# Designing a minibinder against a phosphotyrosine protein phosphatase domain

The target was a phosphotyrosine protein phosphatase I domain-containing protein from unclassified Betaproteobacteria.

Target sequence: MPYKRKAHVLFVGSGDVCRALLAAAFANSIGAAWMEARAAALHDAPLAPEPSCALAGIDLPDQTLHRLDQANIAWADLIVTLDEAADSACPALPATVQKRCYPFPQPENSAGLRRVRAAIKQRVEGMIGGMQMMS

Starting binder sequence: MSLIEKLLKNKMTPEDFRDAFRLWKKIYGLKDMSEEQLVEMLKESLKNKGIDVSDEELRYLLFSD

Every structure and effect described here came from a computed prediction of the interface, not from measurement.

## Helix 2 and its neighbors

We begin with F17K/L23F/L46A, which the calculation strongly disfavored. In the starting binder, Phe17 lay against the target's Met133 and Met134, Leu23 against its Ala7, Asp77, Leu78 and Gln98, and Leu46 grazed Met133. A charge beside the methionines may have been costly, but the mutant could not be placed reliably, so the cause stayed open.

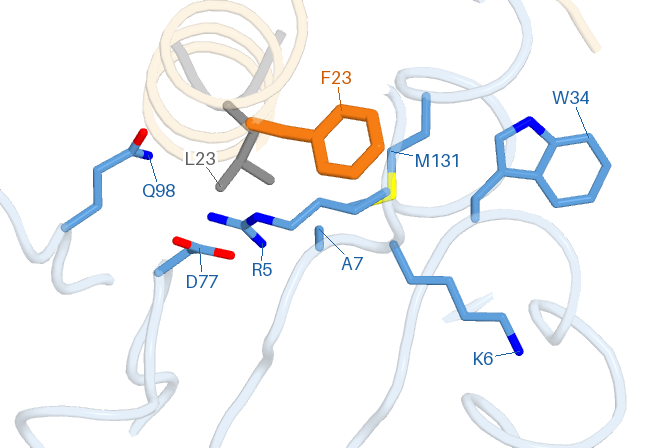
L23F overlaid on the earlier design's pose near target Ala7, Asp77 and Gln98, with the old side chain gray, the new one orange and target residues blue. Only one of the repeated predictions is pictured each time, with dashes for its possible hydrogen bonds; the description keeps to bonds found in a majority of the models.

D16E/F17L/L46V was disfavored too. Binder Glu16 kept the salt bridge to target Arg123, Leu17 still met both methionines, and Val46 remained peripheral. Elsewhere, binder Leu7 left target Met133 and binder Leu23 left target Ala7, so thinner packing may have contributed.

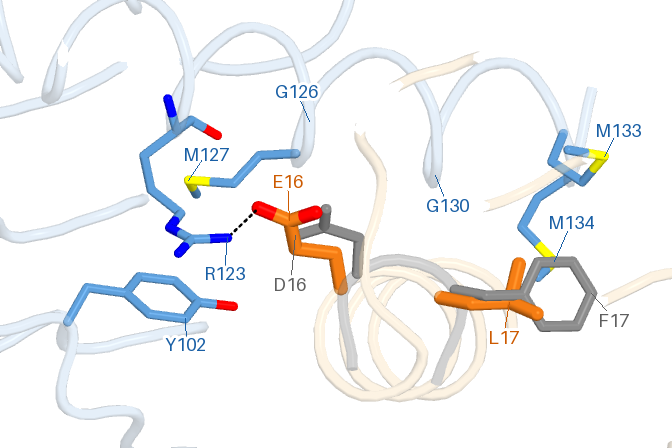
D16E and F17L with target Arg123, Met133 and Met134.

The calculation was indifferent to D19Q. Binder position 19 traded its salt bridge with target Arg100 for packing against Arg100 and Leu78 and a hydrogen bond to Gln98, apparently an even exchange. The starting design remained the current lead.

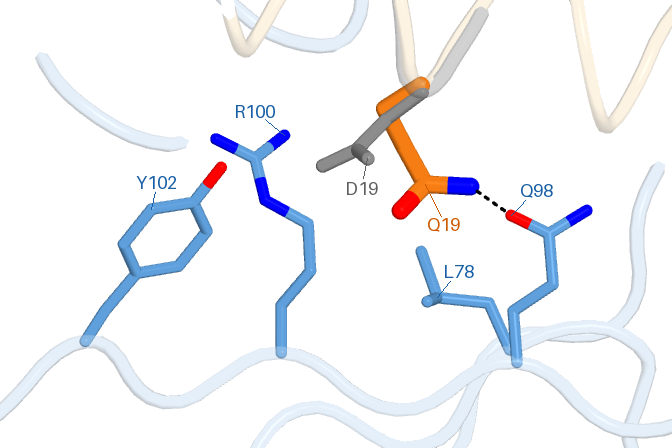
D19Q with target Leu78, Gln98 and Arg100.

## The end of helix 2 and the target's N-terminus

L3V/I27K/Y28F was disfavored by the calculation. Binder Ile27 had rested on target Arg5 and Ala7, whereas lysine shifted toward Tyr3, Trp34 and Met131. Binder Phe28 moved from target Lys4 to Pro2 and Tyr3, while Val3 stayed marginal. Perhaps a positive charge suited this basic stretch of the target poorly, though no mutation was isolated.

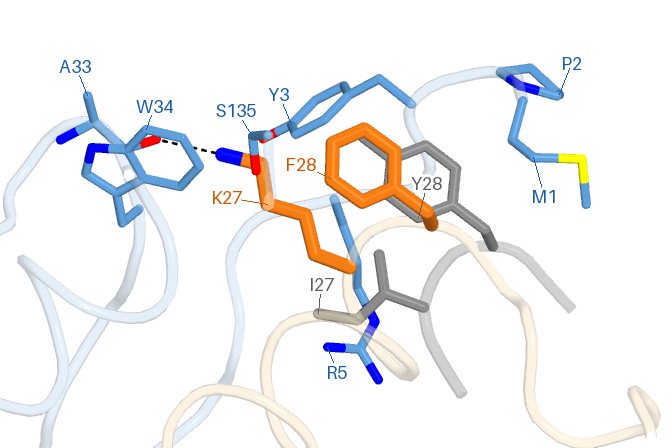
I27K and Y28F with target Pro2, Tyr3, Arg5 and Trp34.

W24Y/Y28F/K49L came out neutral. Binder Tyr24 retained the contact with target Met134, hydrogen-bonded to its backbone, and reached Trp34 and Met131. Phe28 also touched the target's Trp34, while binder position 49 exchanged a hydrogen bond to target Ser135 for packing on Met133. The extra nonpolar contact brought no net gain.

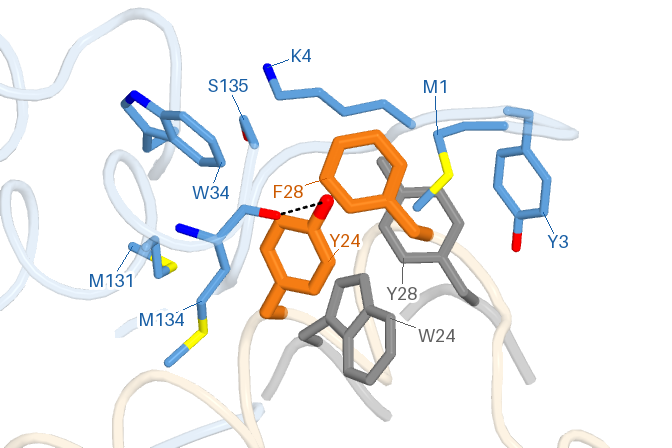
W24Y and Y28F with target Lys4, Trp34 and Met134.

Next came Y28D, and the calculation favored it. The binder's tyrosine had simply leaned on target Lys4, but aspartate added hydrogen bonding with that residue's backbone. A short acidic side chain plausibly suited the exposed backbone and nearby positive charges, although no salt bridge appeared. This mutant became the current lead.

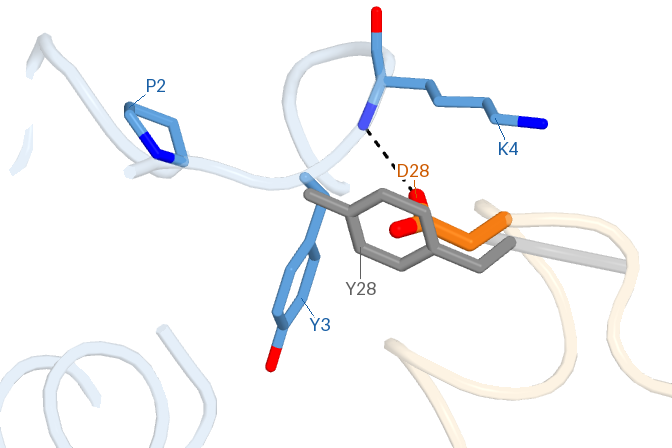
Y28D with target Pro2, Tyr3 and Lys4.

## Facing the target's C-terminal helix

M12S/A20L/L23I was heavily disfavored. Binder Met12 had covered target Gly126, Gly129 and Met133, and serine offered only a hydrogen bond to the Gly126 backbone. Binder Leu20 lost alanine's contacts with target Tyr3 and Met134, and Ile23 also lost Tyr3. Glycines leave a helix surface open to close packing, so uncovering them may have mattered, but the three mutations could not be separated.

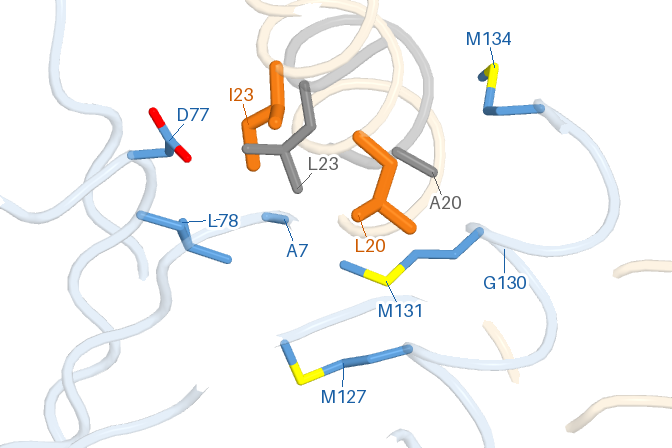
A20L and L23I with target Leu78, Gly130 and Met131.

F17L alone was neither favored nor disfavored. Leucine lay against target Met133 and Met134 as phenylalanine had, suggesting that this binder position did not need an aromatic ring. It also made F17L a less likely culprit in D16E/F17L/L46V.

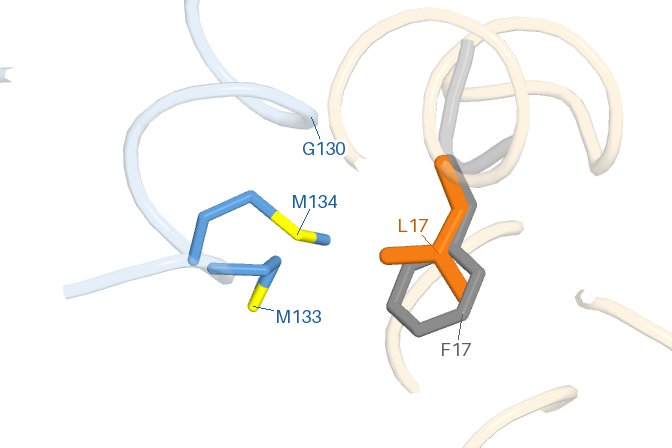
F17L with target Gly130, Met133 and Met134.

The calculation disfavored A20Y. Binder Ala20 had sat against target Gly130, Met131 and Met134, and tyrosine kept those neighbors while adding Met127. However, binder Asp16 lost target Arg123 and Gly126, pairing with Arg100 instead, and binder Met12 lost target Gly129. The bulky ring seemingly displaced the contacts around it.

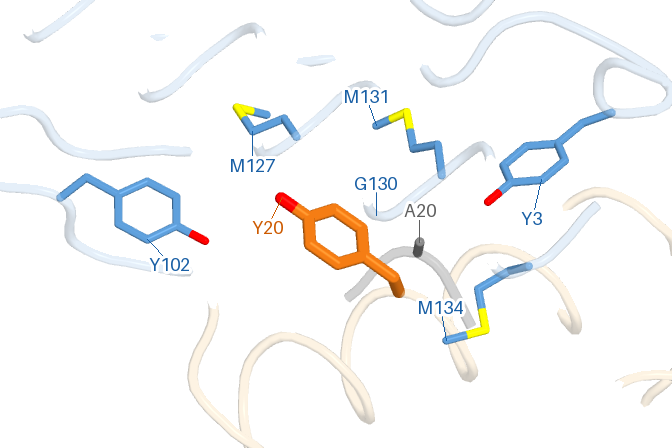
A20Y with target Met127, Gly130, Met131 and Met134.

## The rim of the interface

K6E/I27L/S45N was favored by the calculation. Binder Glu6 settled onto target Met133, which lysine had only grazed. Leu27 kept its packing on the target's Tyr3, Arg5 and Ala7 and added backbone-to-backbone hydrogen bonds with Lys4 and Arg5. Binder Asn45 bonded to the backbone of target Met134, where serine had had little contact nearby. Any of these could have helped, and all three were carried into the current lead.

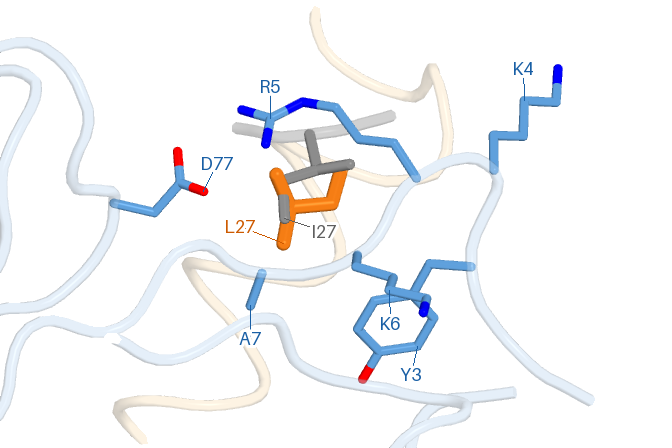
I27L with target Tyr3, Lys4, Arg5 and Ala7.

With K11Q/T13Y/N45Y, the result was a disfavored mutant. Binder Gln11 hydrogen-bonded to target Gln122, which lysine had rested against, and Tyr13 made firmer contact with target Arg123. But binder Tyr45 replaced the bond to the target's Met134 backbone with packing, and Leu27 lost its backbone bond to target Lys4. Those polar links may have been worth more than the added rings.

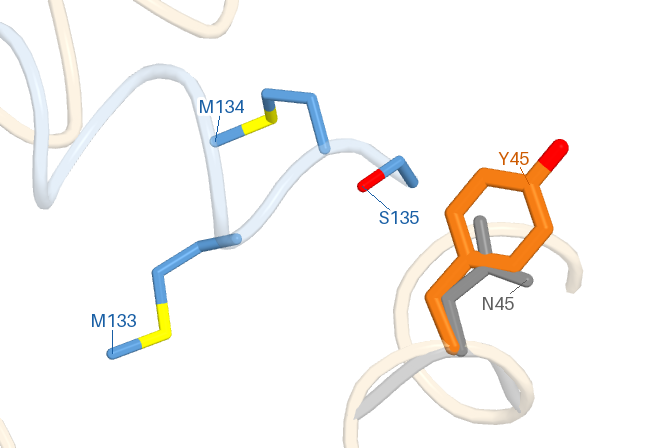
N45Y with target Met133, Met134 and Ser135.

L7W/E15Y/D19Q was likewise disfavored. Binder Trp7 lost leucine's hold on target Met133, and Tyr15 only brushed the target's Arg100, which glutamate had lain against. Binder Gln19 gave up its Arg100 salt bridge, contacting target Leu78 and Tyr102 instead. Since D19Q alone had been neutral in the starting design, suspicion fell more on the two aromatics.

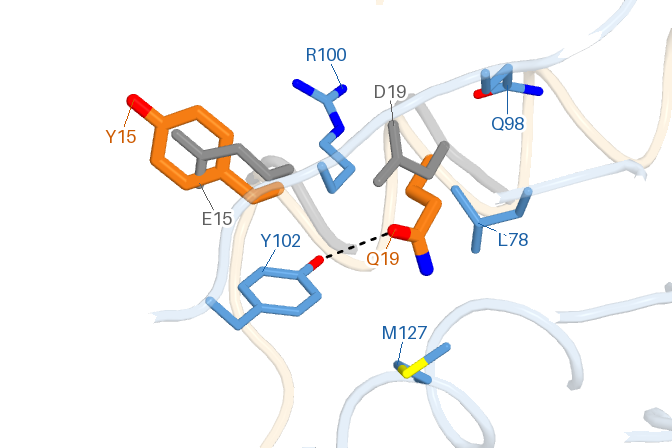
E15Y and D19Q with target Leu78, Arg100 and Tyr102.

## Around the target's Arg100, Tyr102 and Arg123

The calculation disfavored K11Q/E15F/D16Y. Binder Gln11 again bonded to target Gln122, and Phe15 stayed against target Arg100. Binder Asp16 had held a hydrogen bond to target Tyr102 and a salt bridge to Arg123; tyrosine packed against both and hydrogen-bonded to Arg123. Removing two negative charges beside two arginines was a plausible cost.

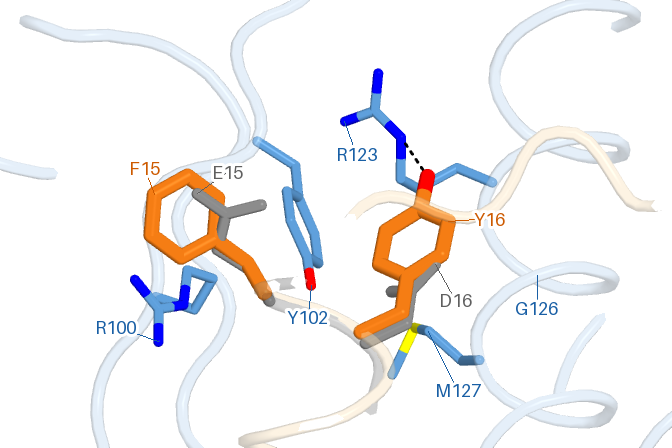
E15F and D16Y with target Arg100, Tyr102 and Arg123.

D16N/D28E/L46F was disfavored by a wide margin. Binder Asn16 kept the bond to target Tyr102 but lost the Arg123 salt bridge. Glu28 still bonded to the target's Lys4 backbone, and Phe46 still met its Met133. Elsewhere, binder Phe17 lost target Met133 and binder Leu27 lost its bond to target Lys4, so the penalty may have had several sources.

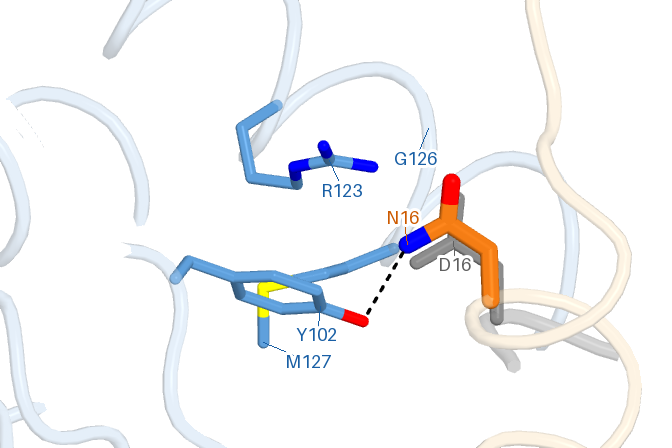
D16N with target Tyr102, Arg123 and Gly126.

A20D was favored by the calculation and became the current lead. Binder position 20 gave up target Met131, stayed against Gly130 and Met134, and gained a salt bridge to Arg100. Nearby, binder Asn10 took over target Gly126 and Gly129 from Met12. Unlike leucine or tyrosine, aspartate was compact and could pair with the arginine, which probably explained the gain.

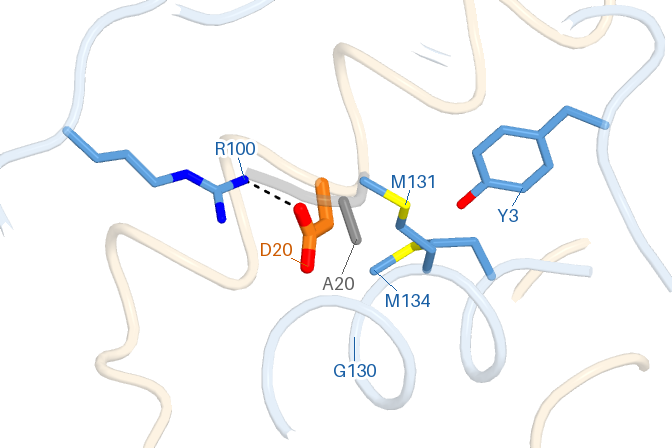
A20D with target Arg100, Gly130 and Met134.

On that background, the calculation disfavored D16E. Binder Asp16 now engaged only target Tyr102, and glutamate kept that hydrogen bond while restoring the Arg123 salt bridge. Binder Asn10 lost target Gly126, but the contacts did not clearly explain the result. An extra salt bridge was evidently no guarantee of improvement.

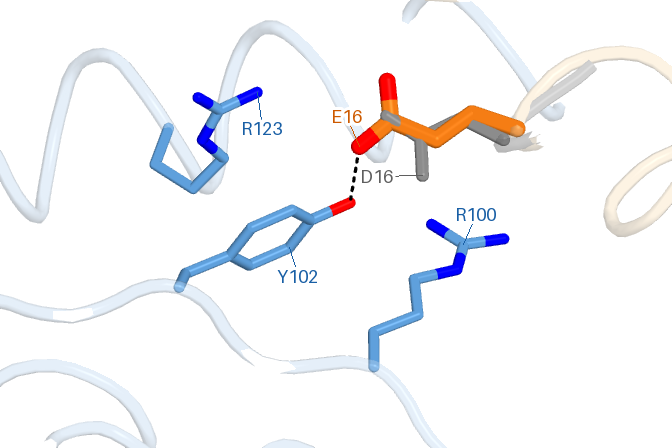
D16E with target Arg100, Tyr102 and Arg123.

K31E left the calculation essentially unmoved and was not kept. Neither lysine nor glutamate at this binder loop position touched the target consistently, which likely explained why reversing the charge mattered so little.

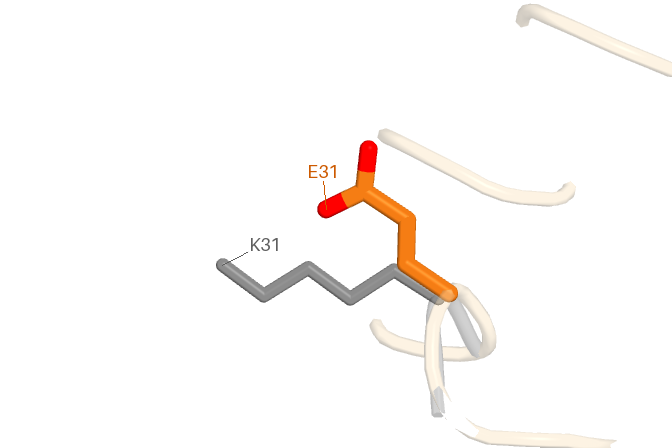
K31E, with no target residue close enough to be drawn.

## What the target asked of a binder

The best design carried K6E/A20D/I27L/Y28D/S45N. The calculation strongly favored it over the starting binder and predicted its interface with confidence.

Final binder sequence: MSLIEELLKNKMTPEDFRDDFRLWKKLDGLKDMSEEQLVEMLKENLKNKGIDVSDEELRYLLFSD

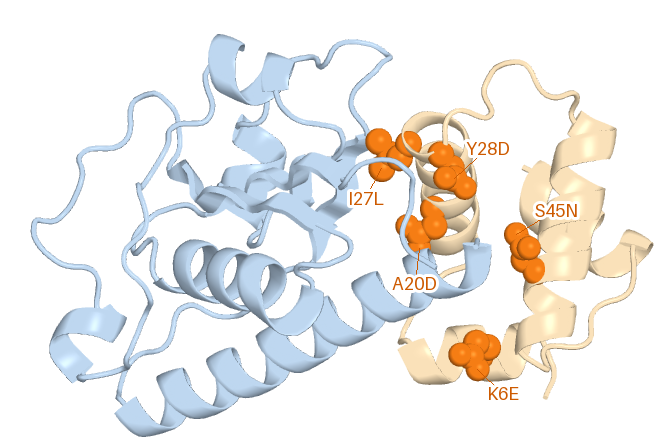
The final complex, with the target pale blue, the binder pale orange and side chains that differ from the start as orange spheres.

The predictions favored short acidic side chains facing the target's basic regions. Binder Asp20 paired with target Arg100, and binder Asp28 bonded to the target's Lys4 backbone; each helped as a single mutation. Binder Asp16, bonded to target Tyr102, was never bettered, whereas position 19 tolerated glutamine in the starting design.

Nonpolar binder residues covered the target's Met133 and Met134, notably Leu7, Met12, Phe17, Trp24, Leu42 and Leu46, with leucine also acceptable at 17. Binder Leu23 rested on target Gln98, and binder Lys26 paired with target Asp77. At the rim, binder Leu27 and Asn45 bonded to the backbone near the target's two ends, though they were favored only as a group with Glu6.

As for what to avoid, the predictions argued against a bulky ring at binder position 20 and a longer acid at 16. Less certainly, since these came in combinations, they argued against removing the charge at 16, placing lysine at 17 or 27, and shrinking Met12 or enlarging Leu7.